Designing a minibinder for a RecQ-1-like helix-turn-helix protein

The target is a RecQ-1-like helix-turn-helix domain-containing protein from Bacteroidota.

Target sequence: MVVKSVANKSLLKVFIIQSIDRKMDLEDIANAKNLDMAELISEIEAIVNSGTKLNIGYYIQNTIEEDKVDEIFDYFKEEAKTESIEEAMDYLGEEDFTEEEIRLIRIQFISEIGN

Starting binder: NPEEEGLSRKERFRLKRLRFAKFLSEKLGREAIYDKKINKYRYADGDEIPRNISIELYKLFKAQ

In silico complex, binder last:
Amino acid sequence: MVVKSVANKSLLKVFIIQSIDRKMDLEDIANAKNLDMAELISEIEAIVNSGTKLNIGYYIQNTIEEDKVDEIFDYFKEEAKTESIEEAMDYLGEEDFTEEEIRLIRIQFISEIGN
Amino acid sequence: NPEEEGLSRKERFRLKRLRFAKFLSEKLGREAIYDKKINKYRYADGDEIPRNISIELYKLFKAQ
Repeated sequence: MVVKSVANKSLLKVFIIQSIDRKMDLEDIANAKNLDMAELISEIEAIVNSGTKLNIGYYIQNTIEEDKVDEIFDYFKEEAKTESIEEAMDYLGEEDFTEEEIRLIRIQFISEIGN
Repeated sequence: NPEEEGLSRKERFRLKRLRFAKFLSEKLGREAIYDKKINKYRYADGDEIPRNISIELYKLFKAQ
């Protein structure tokens, strides 16, 4: 039923927000809800795109090398015309940057600049 | 920087990555490389470089 589906989705978002507030490893958050990382990232994107700020900087700092973090952040600050992952991968070079890395930095960028 | 003249953004990033690997090697006294298979800097012999250390050394690298 549509009402139950909306309630379940809201409860998932609450769990994700609370888990990120506690600085839980994103892999552990995904496992707790039987999601893979791509699915979890999609849920986090939905949360930040709706206007909720999330700070995943702790996860980024622990998992992505700082030179890559700088390069992706600078792309979104200075070069990006859209939020497109495909454009970012083309510009940055998919040989050197993964979709996951770019999506994670985009989440942090959107949250830091305020939607 | 003359070495970067005529290079694409992708090429400049790859050169920066090589330079940072050299910088890590110098500061840590052990050969460090960027391992593309795991997307991380590590010692050439396979040992991990602790994240805290590489982060602080990257800050020094940027400041020079």

All structures and binding outcomes here are computed predictions, not measurements.

Q: The parent, meaning the best design so far, is initially the starting binder. What does asparagine in place of Lys40, in its second strand, do?

A: The candidate ranks far worse and has no reliable docked position. Lys40 only grazes the target's Glu65, so the contacts do not explain so large an effect.

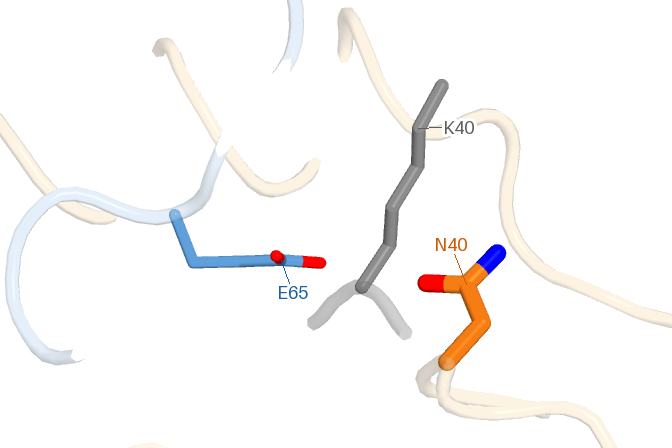
Asparagine in place of Lys40 near target Glu65, with the old side chain gray, the new one orange and target residues blue. These views use one predicted model apiece and draw its polar contacts as dashes; only those that persist from model to model count as bonds in the text.

Q: How does arginine in place of Phe13, in the binder's first helix, fare?

A: It is predicted to impair binding severely. Phe13 rests against the target's Asp67, Lys68, Glu71, Asp96 and Phe97, whereas the candidate cannot be placed with confidence. Despite the nearby acids, this site seems to suit a flat ring better than a flexible, charged chain.

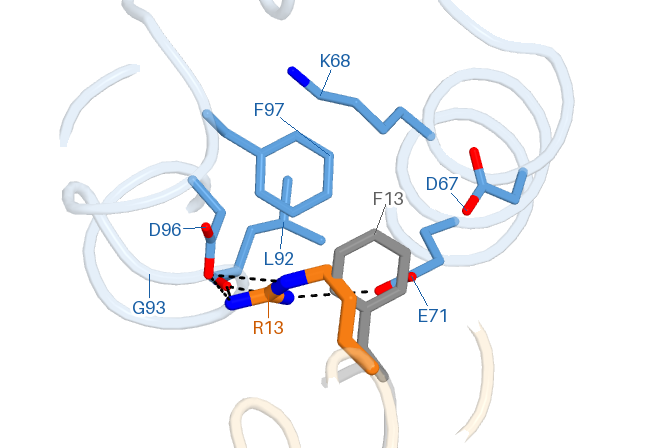
Arginine in place of Phe13, with target residues including Asp67, Glu71 and Phe97.

Q: What if asparagine in place of Lys40 is combined with proline in place of Ile55, in the second helix?

A: The modelled interaction gets much weaker. Lys40 skims the target's Glu65 and Ile55 leans on Gln61, but the double mutant has no dependable pose. Proline tends to disrupt helices, yet Asn40 alone already does badly, so proline's share is unknown.

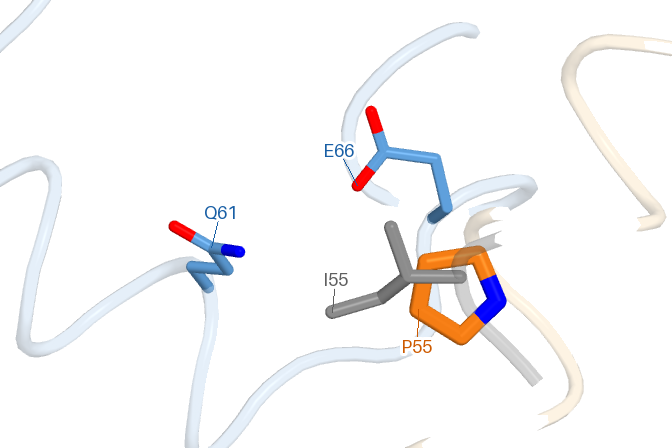
Proline in place of Ile55, with target Gln61 and Glu66.

Q: Does arginine in place of Lys10, in the first helix, make a difference?

A: Predicted binding is essentially unchanged, and the parent stays. Arginine keeps lysine's contact with the target's Leu92 and Gly93 and adds hydrogen bonds to the backbone of Asp90 and Tyr91. Elsewhere, binder Arg9 gains a salt bridge to Glu79 while Phe13 loses contact with Asp96. Either long, positive side chain appears to serve.

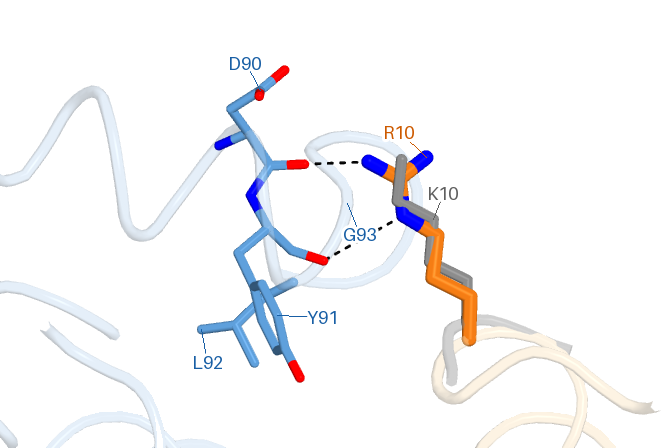
Arginine in place of Lys10, with target Asp90, Tyr91, Leu92 and Gly93.

Q: What follows from glycine in place of Asn39, in the second strand?

A: The candidate is predicted to bind better and becomes the parent. Asn39 brushes the target's Glu65, Lys68, Thr98 and Glu101; glycine stays marginally near Glu65 and Lys68, and binder Phe13 loses contact with Asp96. No new contact explains the gain, though glycine may let the backbone settle more comfortably.

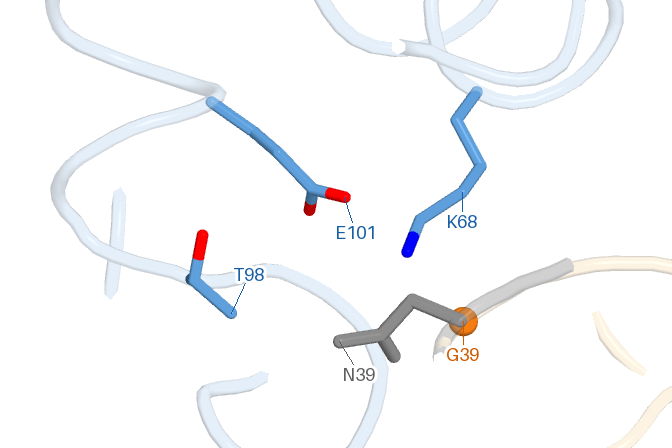
Glycine in place of Asn39, with target Lys68, Thr98 and Glu101.

Q: With Gly39 carried forward, what does asparagine in place of Phe13 do?

A: This mutation ranks far worse. The ring's contacts with the target's Asp67, Lys68, Glu71 and Phe97 give way to an uncertain docking arrangement. A small polar amide probably cannot cover the same surface.

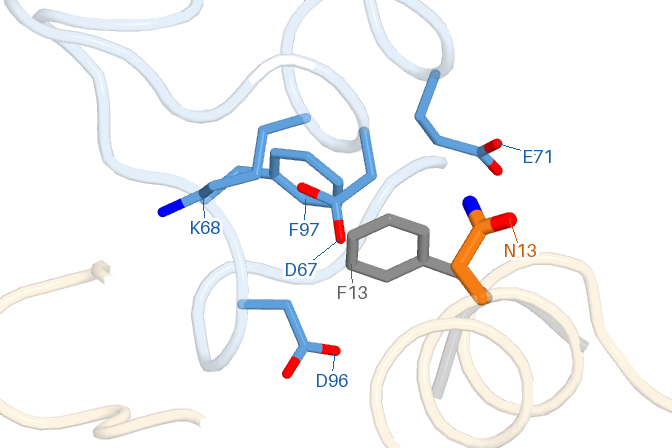
Asparagine in place of Phe13, laid onto the parent's pose, with target residues including Asp67, Glu71 and Phe97.

Q: What is the effect of alanine in place of Tyr34, in the first strand?

A: Predicted binding suffers greatly. Tyr34 hydrogen-bonds to the target's Lys68, while alanine makes no lasting contact. Binder Arg17 also switches its salt bridge from Asp96 to Asp67, suggesting that tyrosine helps hold its surroundings in position.

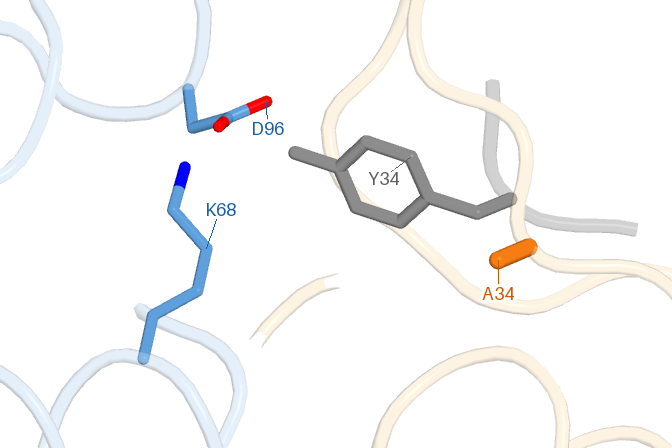
Alanine in place of Tyr34, with target Lys68 and Asp96.

Q: How does glutamine in place of Arg17, in the first helix, compare with the parent?

A: The candidate is predicted to bind much worse. Arginine's salt bridge to the target's Asp96 disappears, and neutral glutamine only grazes Asp67. Binder Lys10 also loses contact with Leu92, Arg14 no longer rests against Asp96, and Tyr34 loses its hydrogen bond to Lys68. The charge pair may therefore anchor a wider region.

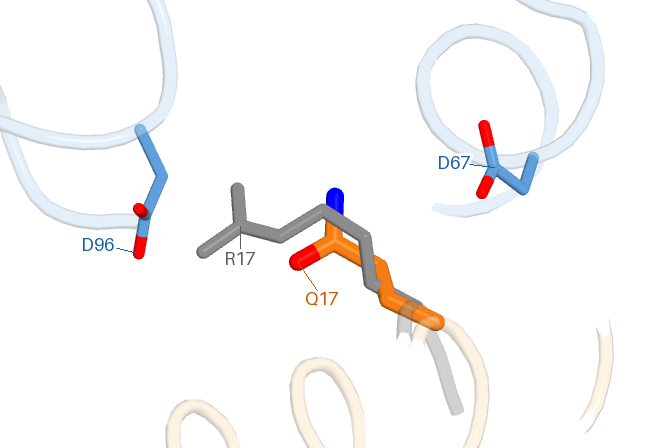
Glutamine in place of Arg17, with target Asp67 and Asp96.

Q: What happens with glutamate in place of Arg9, in the first helix?

A: The modelled interaction becomes far weaker. Arg9 forms a salt bridge with the target's Glu71, hydrogen-bonds to its backbone and lies against Tyr91. With glutamate no trustworthy pose emerges, plausibly because a negative charge now faces an acidic patch.

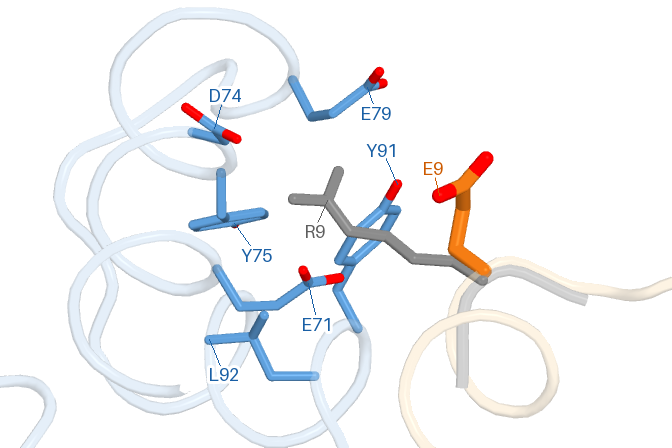
Glutamate in place of Arg9, with target residues including Glu71, Asp74 and Tyr91.

Q: And lysine in place of Tyr58, in the second helix?

A: It ranks far below the parent. Tyr58 lies across the target's Glu66, Asp67 and Asp70 and hydrogen-bonds to Asp70, but the lysine candidate cannot be docked reliably. Opposite charge alone is apparently no substitute for the ring's broad surface.

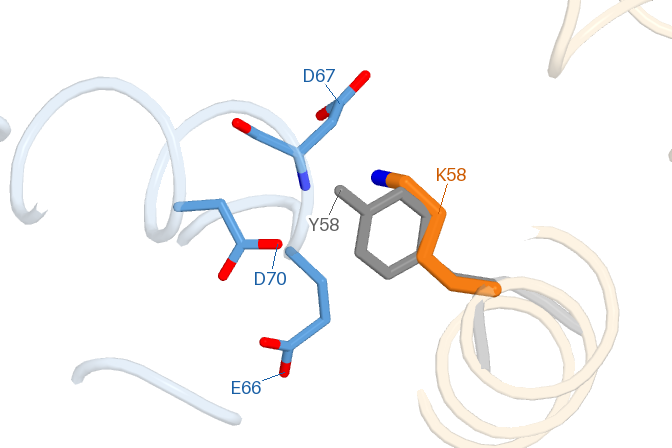
Lysine in place of Tyr58, laid onto the parent's pose, with target Glu66, Asp67 and Asp70.

Q: What does leucine in place of Arg9 do?

A: The mutation is predicted to impair binding sharply, and the binder's placement becomes uncertain. Leucine could in principle lie against the target's Tyr91, but it cannot reproduce arginine's salt bridge or hydrogen bond with Glu71. Charge repulsion is evidently not the only way to upset this site.

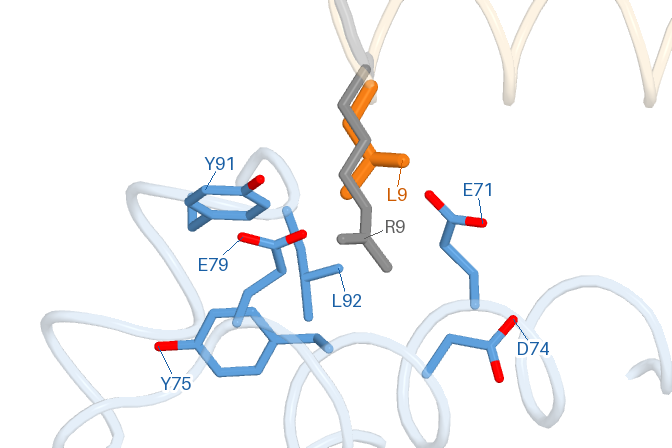
Leucine in place of Arg9, laid onto the parent's pose, with target residues including Glu71 and Tyr91.

Q: How does leucine in place of Arg14, in the first helix, turn out?

A: The candidate ranks worse. Arg14 forms salt bridges with the target's Glu95 and Asp96, whereas leucine just brushes Asp96. Binder Lys10 also comes away from Leu92 and Gly93. A hydrophobic side chain seems a poor partner for this acidic loop.

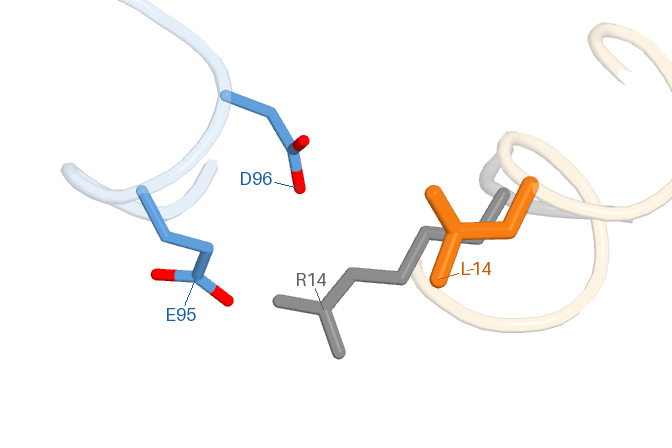
Leucine in place of Arg14, with target Glu95 and Asp96.

Q: What comes of glutamine in place of Arg9?

A: The modelled interaction is much weaker. Glutamine retains contact with the target's Tyr91 but loses the salt bridge and backbone hydrogen bond to Glu71. Alongside glutamate and leucine, this suggests that the position needs arginine's positive charge, its reach, or both.

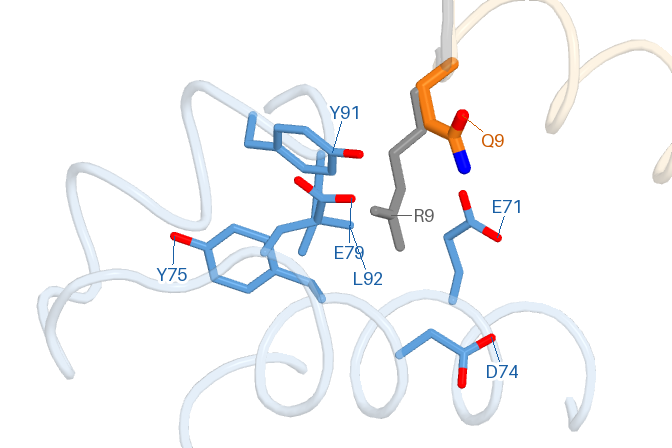
Glutamine in place of Arg9, with target residues including Glu71 and Tyr91.

Q: How does arginine in place of Phe13 fare now that the parent carries Gly39?

A: It is again predicted to bind far worse. The ring's contacts with the target's Asp67, Lys68, Glu71 and Phe97 are given up, and no credible pose results. The apparent preference for a ring holds in both backgrounds.

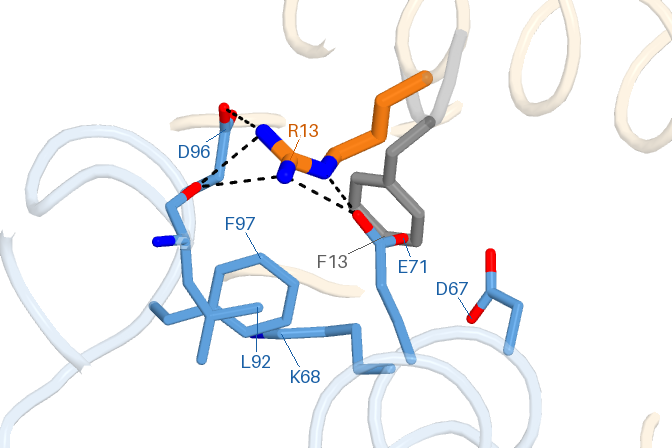
Arginine in place of Phe13, with target residues including Lys68, Glu71 and Phe97.

Q: What about tryptophan in place of Arg51, in the second helix?

A: It is predicted to impair binding. Arg51 hydrogen-bonds to the backbone of the target's Gln61 and Ile64 and forms salt bridges with Glu65 and Glu66. Tryptophan instead lies along Asn62, Thr63, Ile64 and Glu65, with a hydrogen bond to the Asn62 backbone, while binder Arg14 stops resting against Asp96. The bulky ring may fit awkwardly here.

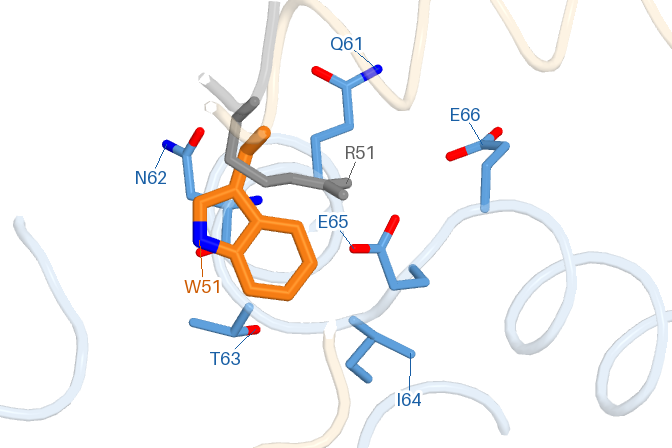
Tryptophan in place of Arg51, with target Gln61 through Glu66.

Q: What results from tyrosine in place of Phe13 together with lysine in place of Ile55?

A: The modelled interaction gets stronger, and both mutations enter the parent. Tyr13 keeps the ring against the target's Glu71 and Phe97, trading close contact with Asp67 and Lys68 for Asp96. Lys55 only skims Gln61 and Glu66, where isoleucine sat snugly, and binder Lys40 now rests on Glu65. A hydroxyl and a positive charge could each suit this acidic surface, but neither mutation is tested alone, so the credit cannot be assigned.

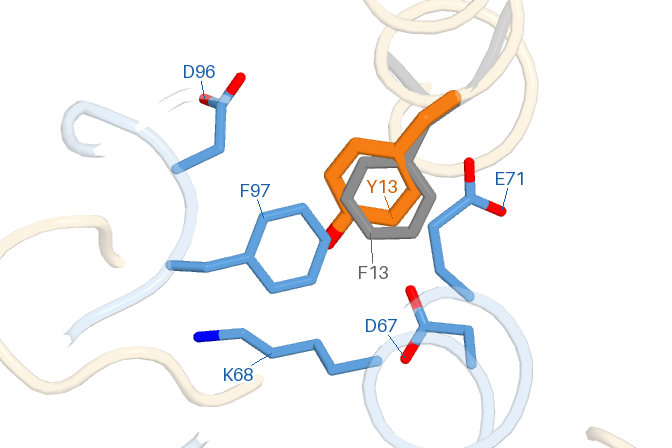
Tyrosine in place of Phe13, with target Asp67, Lys68, Glu71, Asp96 and Phe97.

Q: On this parent, what does isoleucine in place of Arg51 do?

A: The candidate ranks better and takes over as parent. Arginine's salt bridge to the target's Glu65 and backbone hydrogen bonds to Gln61 and Ile64 give way to nonpolar contact along Asn62, Thr63, Ile64 and Glu65. Binder Arg9 gains hydrogen bonds to the backbone of Tyr91 and Leu92 and settles against Leu92, while Tyr58 lets go of Asp70. Tryptophan covers the same stretch yet ranks worse on an earlier parent, so isoleucine's compact shape may be what helps.

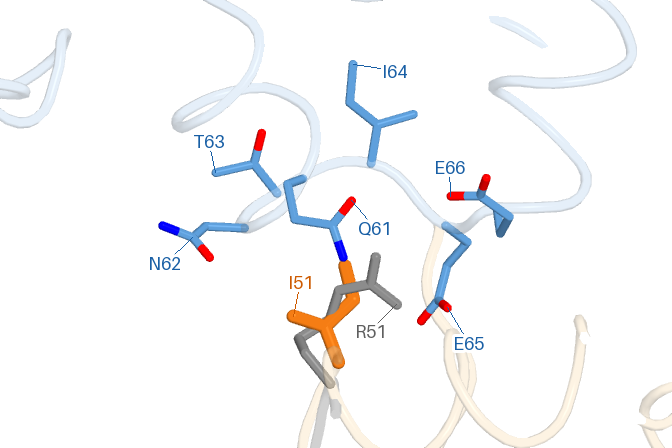
Isoleucine in place of Arg51, with target Gln61 through Glu66.

The best design overall carries Tyr13, Gly39, Ile51 and Lys55. It ranks far better than the starting binder, and its interface is predicted with confidence.

Final binder: NPEEEGLSRKERYRLKRLRFAKFLSEKLGREAIYDKKIGKYRYADGDEIPINISKELYKLFKAQ

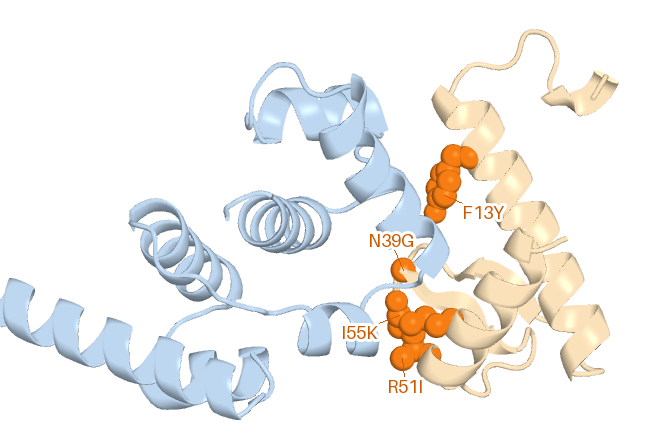
The final complex, with the target pale blue, the binder pale orange and side chains that differ from the start as orange spheres.

On this largely acidic target surface, the predictions favor well-placed positive charges alongside aromatic rings. The binder's first helix calls for Arg9 facing the target's Glu71, and Arg14 and Arg17 facing Asp96, while position 10 accepts lysine or arginine. Position 13 favors a ring against Phe97; in the final model, Tyr13 also hydrogen-bonds to Asp67.

In the binder's strands, the predictions favor Tyr34 bonded to the target's Lys68, glycine at 39 and lysine at 40. Binder Tyr41 hydrogen-bonds to Glu65 and Asp67 but is never varied. In the second helix, they favor compact, hydrophobic Ile51 along the target's Asn62 to Glu65, and Tyr58 over Glu66 and Asp67. Binder Lys55 forms a salt bridge with Glu66 in the final model, though its separate value is unknown.

The predictions argue against removing the positive charge at binder positions 9, 14 or 17, and against putting asparagine at 40 or tryptophan at 51. They also disfavor giving up the rings at 13, 34 and 58, and at 13 and 58 even a positive charge facing the target's acids does not make up for the loss.